A nanobody against a Bacteroidota acylphosphatase

Target sequence: MLRHYNITVKGRVQGVAFRFNAQAEASKLDLTGYVKNLADGDVYIEAEGDEEKINKFINWCYVGPRLAQVQEVIAEESETKGFQTFELKR

Starting nanobody sequence: EVQLVESGGGLVQTGDSLRLSCAASGSISNVHVMAWFRQAPGKQRELVARVLPGDILQYADFAKVRFTISRDTAKQTVYLQMSSLRPEDTAVYYCAVRVNLRRYWGQGTQVTVSS

The two are predicted to dock like this:
Amino acid sequence: MLRHYNITVKGRVQGVAFRFNAQAEASKLDLTGYVKNLADGDVYIEAEGDEEKINKFINWCYVGPRLAQVQEVIAEESETKGFQTFELKR
Amino acid sequence: EVQLVESGGGLVQTGDSLRLSCAASGSISNVHVMAWFRQAPGKQRELVARVLPGDILQYADFAKVRFTISRDTAKQTVYLQMSSLRPEDTAVYYCAVRVNLRRYWGQGTQVTVSS
């Protein structure tokens, strides 16, 4: 069943290649959506796909790439938007 | 519904140890993340430690040496062993769990460390 989640990753998560690695991880999990940096220092993600795959992606977000220091991952379900790819946004 | 019950807090002296427990009950078939947070008076709540799937452990920098997180999967209980306690560890300690895609919080247990 296609699900959509808005995910906020808090911590020392910018400048550590988080977005690049998140795109790679989401692609491996067949998720669509995007990842971007927010002005407040958070990383923001919208992810669509299978609920089990979204769970695995969120679990990865708690770890992130090696230099990341993830404080919190907040996930909220929202309406699907029909993303076709998983985009790395600036 | 998921319910969390923390226990093990109390008043102790500098240098003492405490073990906090948090038992999860209710609809808990898929517990993915179990964690401890703390909030001191006038401060923001901060991560202490968490257990991820595959028993991957993460600690805040202040906790890495003195605190140990563990879980008992059969009891769906997460523990925080705190050693060499200091006055700055005084806070309300909160248990948090993620079941599927929802996060649940306990009501907190007070830890007070006197000089």

The site on the acylphosphatase comprised helical residues Glu51, Ile54, Asn55, Ile58, Asn59, Tyr62 and Val63, together with strand residues Tyr5, Val70, Gln71 and Glu72. All structures, and all verdicts on whether a mutation strengthened, weakened or maintained binding, came from computation rather than measurement. Each mutant was built on and compared with the parent, the best design up to that point. Mutations were always in the nanobody, which is numbered sequentially rather than by an antibody convention.

Mutant 1. The binder bearing Arg98 to Lys was predicted to stick to the target far worse than the parent. In CDR3, Arg98 had hydrogen-bonded to the target's Asn55 and Asn59 and lain against its Ile58; the mutant had no reliable binding mode. Lysine keeps the charge but is shorter and has fewer hydrogen-bond donors, which may have mattered in these surroundings. Arginine was retained.

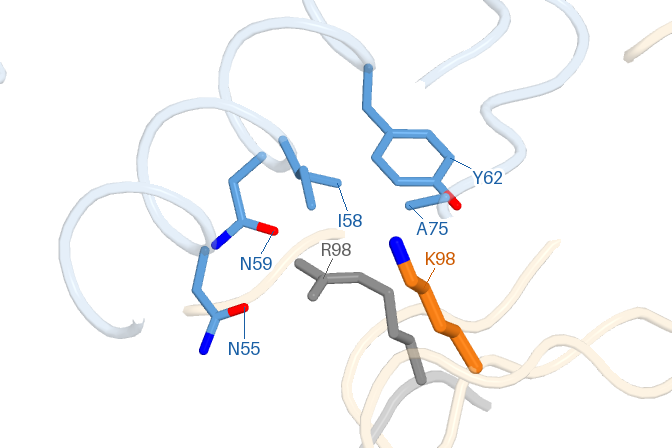
Arg98 to Lys near target Asn55, Ile58, Asn59 and Tyr62, with the old side chain gray, the new one orange and target residues blue. Here and below, any dashes link polar atoms that lie close in one sampled model; the text counts only contacts that most of the models share.

Mutant 2. Ile28 to Leu amounted to a neutral mutation for predicted binding. Neither isomer at this CDR1 position made lasting contact with the target. Elsewhere, the binder's His32 and Pro53 lost their contacts with target Asn55 and Asn59, respectively, at no evident cost. The parent stood.

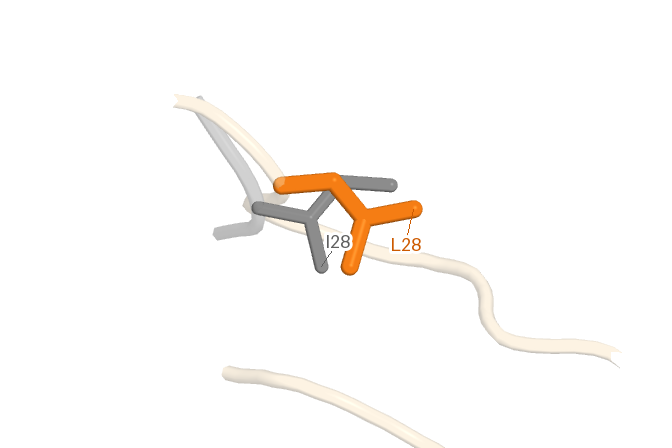
Ile28 to Leu, with no target residue near enough to be drawn.

Mutant 3. The form combining Ile28 to Leu with Ile56 to Leu was predicted to grip the target more tightly. Position 28 remained out of contact, while in CDR2 Leu56 grazed the target's Val63, which Ile56 had not steadily reached. Since Leu28 alone had been neutral, the gain probably came from Leu56 or the pairing, although so light a hydrophobic contact explained little. Both mutations were carried forward.

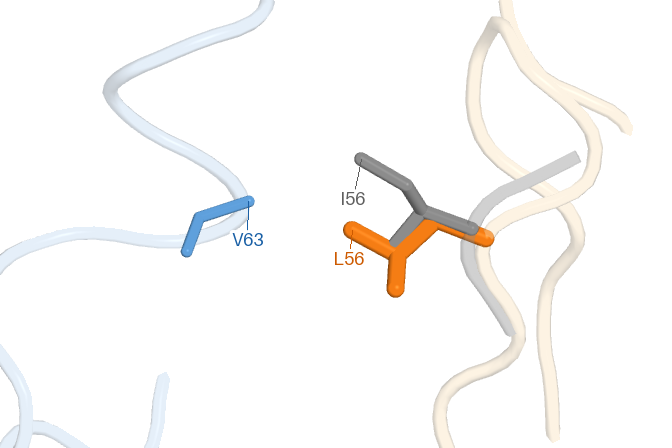
Ile56 to Leu beside target Val63.

Mutant 4. Arg98 to Lys, made in the new parent, seemed to hurt predicted binding badly. Here the arginine had rested on the target's Tyr62 as well as Ile58, while still bonding to Asn55 and Asn59. With lysine, the complex again could not be modelled with confidence, and the mutation was dropped.

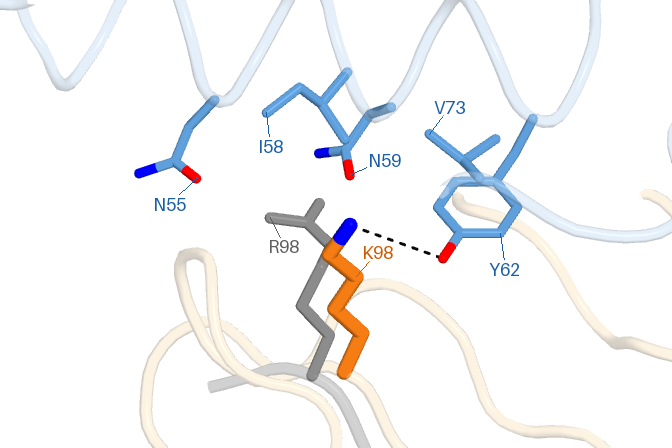
Arg98 to Lys among target Asn55, Ile58, Asn59 and Tyr62.

Mutant 5. In comparison to the parent, the binder carrying His32 to Asn showed a gain in computed affinity. The CDR1 histidine had leaned on the target's Asn55, whereas the smaller amide only brushed Asn55 and Asn59. Meanwhile the binder's Leu101 regained a contact with target Ile54 that had been present at the start. Removing the ring may have let the nearby loops seat better. This mutant became the parent.

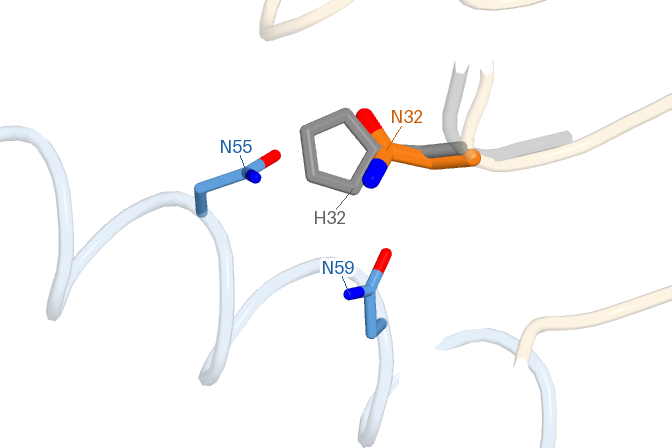
His32 to Asn beside target Asn55 and Asn59.

Mutant 6. With Leu101 to Tyr in place, the binder was expected to bind far worse. This CDR3 leucine had nestled among the target's Tyr5, Glu51, Ile54 and Asn55, and no credible complex emerged once it was replaced. A long, rigid phenol was probably too large for a spot that suited a branched aliphatic group. Leucine stayed.

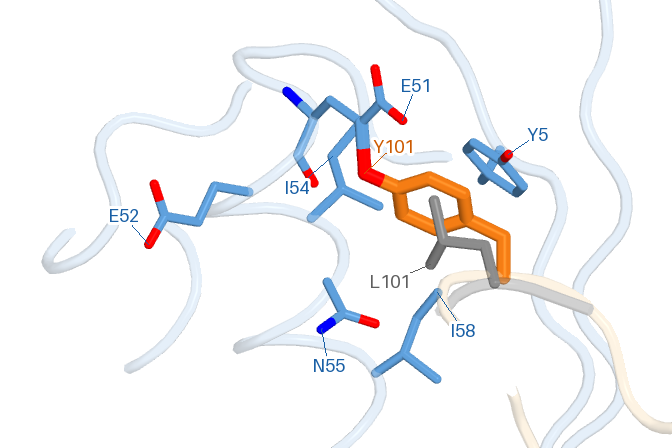
Leu101 to Tyr near target Tyr5, Glu51, Ile54 and Asn55.

Mutant 7. The binder bearing Val33 to Ile, Arg98 to Lys and Arg103 to Ser was predicted to hold the target better than the parent. In CDR1, Ile33 kept valine's contact with target Tyr62. Lys98 now reproduced the arginine's hydrogen bonds to target Asn55 and Asn59 and its packing on Ile58 and Tyr62. In CDR3, Ser103 gave up a salt bridge to target Glu72 and merely skimmed Tyr62, while the binder's Asn32 gained a hydrogen bond to target Asn55. Lysine could therefore serve at position 98 in a suitable setting, though this mutant did not show which mutation brought the gain. All three were kept.

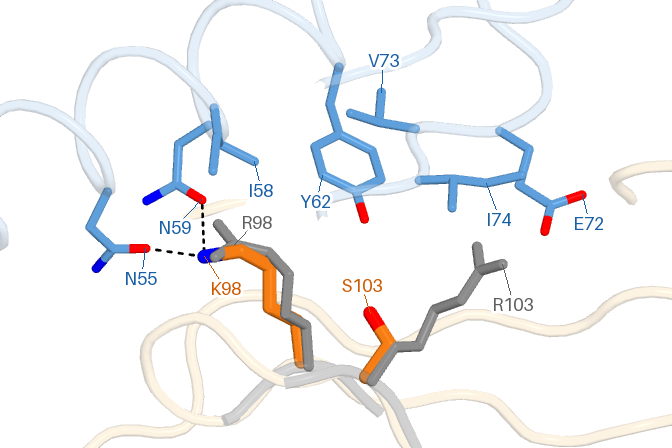
Arg98 to Lys and Arg103 to Ser near target Asn55, Ile58, Asn59, Tyr62 and Glu72.

Mutant 8. Arg50 to Asp, Pro53 to Phe and Asn100 to Val together amounted to a severe downgrade in predicted binding. In CDR2, Arg50 had lain against the target's Tyr62 and bonded to the backbone of Val70 and Gln71, and Pro53 had met Asn59. Asn100, in CDR3, had scarcely reached target Asn55. The mutant found no dependable pose. Aspartate cannot donate hydrogen bonds to backbone carbonyls, making it a likely culprit, but the effects were not separated. None was kept.

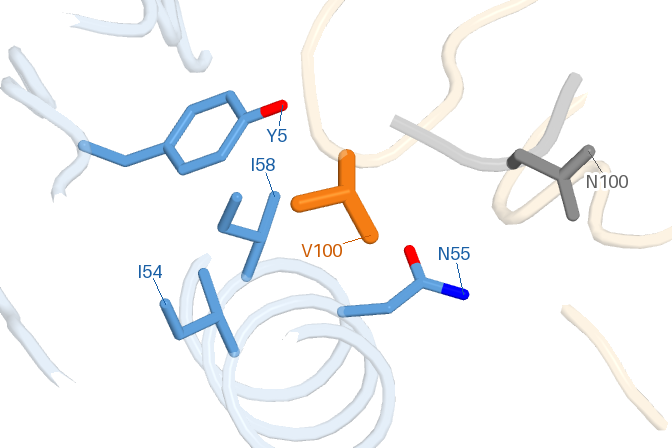
Asn100 to Val, superposed on the parent's pose, near target Tyr5, Ile54, Asn55 and Ile58.

Mutant 9. The form with Leu52 to Gly and Lys98 to Ile was predicted to grip far less tightly, and its placement on the target was uncertain. Glycine removed a CDR2 side chain that had covered target Tyr62, and isoleucine could not replace lysine's hydrogen bonds to target Asn55 and Asn59. Either loss might have sufficed. The parent was unchanged.

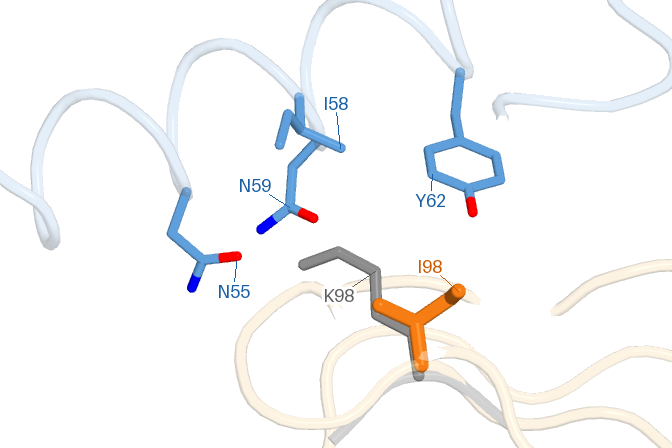
Lys98 to Ile, superposed on the parent's pose, near target Asn55, Ile58, Asn59 and Tyr62.

Mutant 10. Asn30 to Asp seemed to do little to predicted binding. The CDR1 asparagine had only a glancing contact with the target's Asn55, and aspartate had no steady one. The hydrogen bond from the binder's Asn32 to that same residue also disappeared, suggesting that neither interaction carried much weight. The mutation was not adopted.

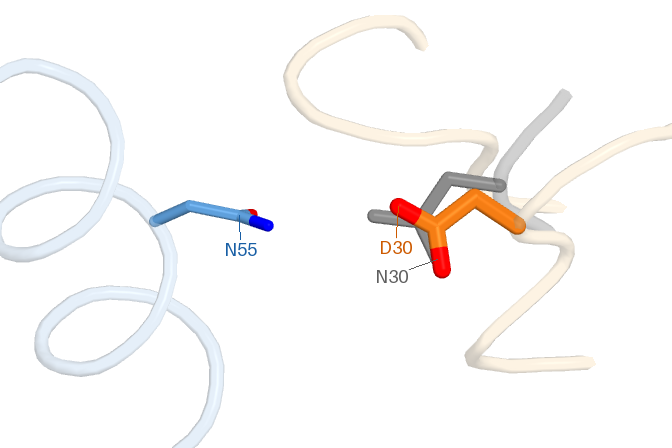
Asn30 to Asp near target Asn55.

Mutant 11. Relative to the parent, the binder carrying Leu52 to Trp showed a large loss of computed affinity. Leucine had fitted against the target's Tyr62, but tryptophan yielded no convincing complex. The indole was presumably too bulky for a space beside a ring that binder residues 33, 50 and 98 also touched. Leucine was retained.

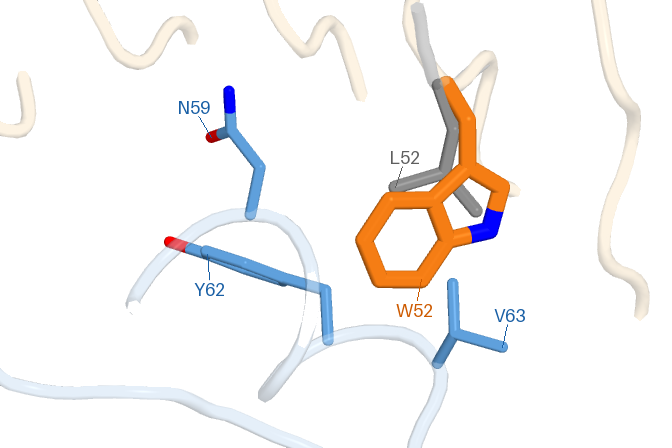
Leu52 to Trp, superposed on the parent's pose, near target Asn59, Tyr62 and Val63.

Mutant 12. With Arg50 to Lys, Leu52 to Met and Asn100 to Thr in place, the binder was expected to bind much more weakly. No well-defined pose remained. Although conservative, the mutations altered two supports of target Tyr62 at once, along with a faint contact to Asn55. Lysine may have been unable to bridge the target backbone at Val70 and Gln71 as arginine had, but blame could not be assigned. All were discarded.

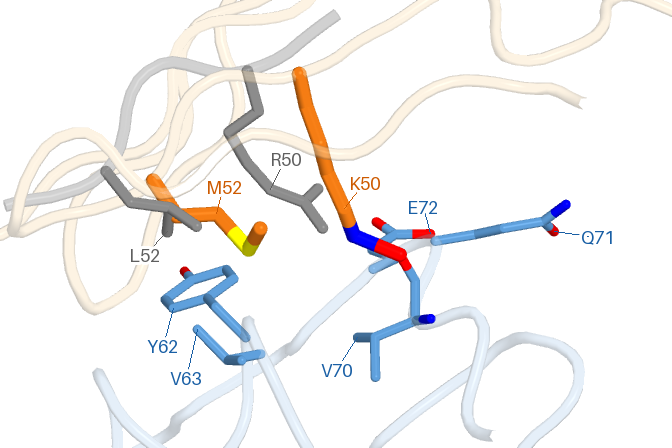
Arg50 to Lys and Leu52 to Met near target Tyr62, Val63, Val70 and Gln71.

Mutant 13. The binder bearing Val31 to Asp was predicted to stick better than the parent. Neither side chain at this CDR1 position touched the target consistently. The binder's Ile33 gained packing against target Asn59, while its Asn32 lost the hydrogen bond to target Asn55. A small shift of the loop was one possible cause, as no direct contact accounted for the gain. Asp31 was carried forward.

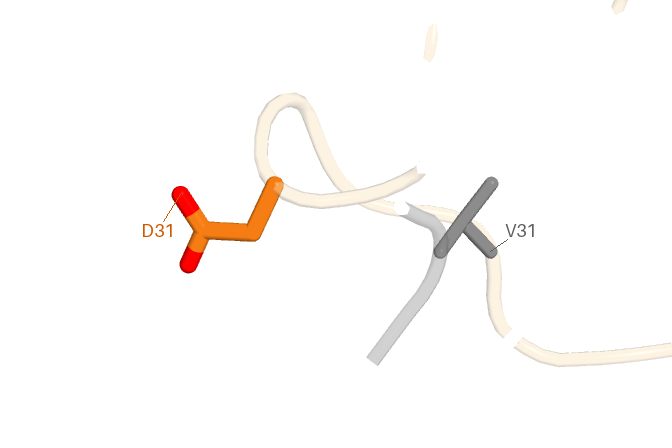
Val31 to Asp, with the parent superposed on the mutant's pose and no target residue near enough to be drawn.

Mutant 14. Arg50 to Ser with Ser103 to Met amounted to a steep downgrade in predicted binding, leaving no trustworthy pose. Serine was probably too short to cover target Tyr62 or reach the backbone of Val70 and Gln71 as arginine had. Ser103 had been only at the fringe of that tyrosine, though harm from methionine could not be excluded. The parent stood.

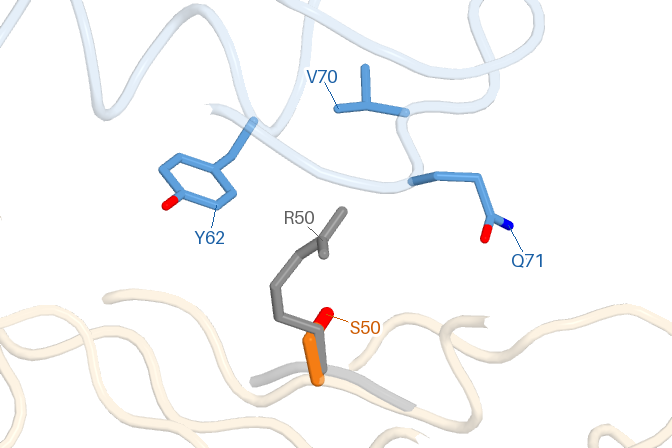
Arg50 to Ser, superposed on the parent's pose, near target Tyr62, Val70 and Gln71.

Mutant 15. The Arg50 to His form was predicted to grip the target far less tightly. Histidine still lay against target Tyr62 but made neither backbone hydrogen bond to Val70 and Gln71. The binder's Leu47 exchanged its backbone hydrogen bond to target Gln71 for simple packing, and its Gln58 let go of the Tyr62 backbone. This single mutation suggested that arginine's reach and hydrogen bonding mattered beyond its contact with the ring. Arginine stayed.

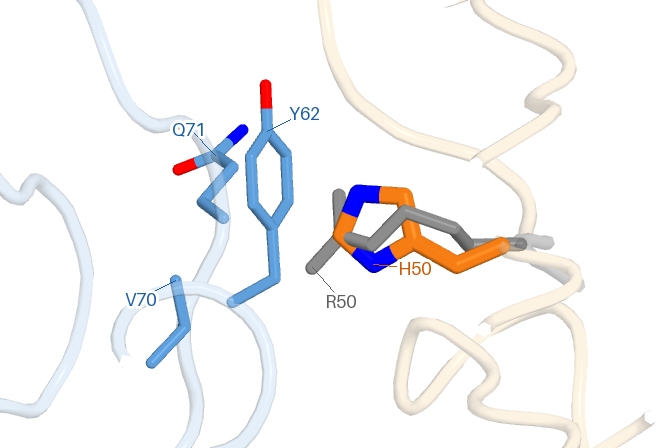
Arg50 to His beside target Tyr62, Val70 and Gln71.

Mutant 16. Leu52 to Phe seemed to hurt modelled binding greatly. Phenylalanine kept the contact with target Tyr62 and added Val63, and the binder's Phe37 came to rest on target Gln71. However, the binder's Gln58 moved its hydrogen bond from the target backbone at Tyr62 to that at Val70. As with tryptophan, extra bulk probably disturbed the fit, despite the added contacts. The mutation was rejected.

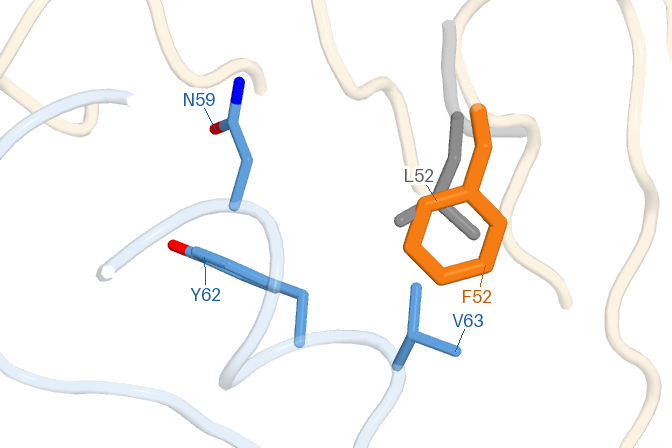
Leu52 to Phe beside target Asn59, Tyr62 and Val63.

Mutant 17. Compared with the parent, the binder carrying Ile33 to Val showed a large drop in computed affinity. Isoleucine had spanned the target's Asn59 and Tyr62, whereas valine, one carbon smaller, reached only the tyrosine. This reversion indicated that Ile33 mattered in this background, and hinted that it had contributed to mutant 7. Isoleucine was kept.

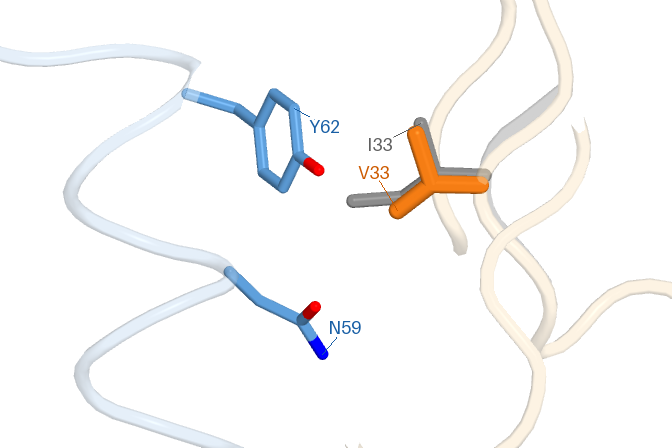
Ile33 to Val beside target Asn59 and Tyr62.

The best design overall was mutant 13, which was predicted to bind far better than the start, through a confidently modelled interface. It had acquired Leu28, Asp31, Asn32, Ile33, Leu56, Lys98 and Ser103.

Final nanobody sequence: EVQLVESGGGLVQTGDSLRLSCAASGSLSNDNIMAWFRQAPGKQRELVARVLPGDLLQYADFAKVRFTISRDTAKQTVYLQMSSLRPEDTAVYYCAVKVNLRSYWGQGTQVTVSS

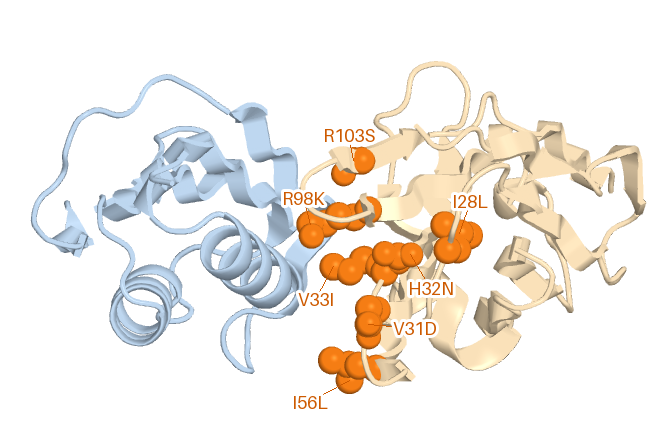
The final complex, with the target pale blue, the binder pale orange and side chains that differ from the start as orange spheres.

The predictions favored a binder that closely surrounded the target's Tyr62, using Ile33, Arg50, Leu52 and Lys98, with Gln58 bonded to the tyrosine's backbone. Position 33 preferred isoleucine, which also reached target Asn59, and position 52 suited a medium-sized aliphatic side chain. Position 50 called for arginine, which bonded to the target backbone at Val70 and Gln71. Along that strand, the binder's framework added a hydrogen bond from the Leu47 backbone to Gln71 and a salt bridge from Arg45 to Glu72.

On the target helix, the predictions favored a long hydrogen-bond donor at binder position 98 to engage Asn55 and Asn59 and lie across Ile58. Lysine served there only in designs that also had Ile33 and Ser103. Leucine at position 101 suited the patch around target Tyr5 and Ile54, while peripheral CDR1 positions accepted small polar residues. The changes to avoid, on this computed evidence, were replacing Arg50, shortening Ile33, and putting aromatic bulk at position 52 or 101.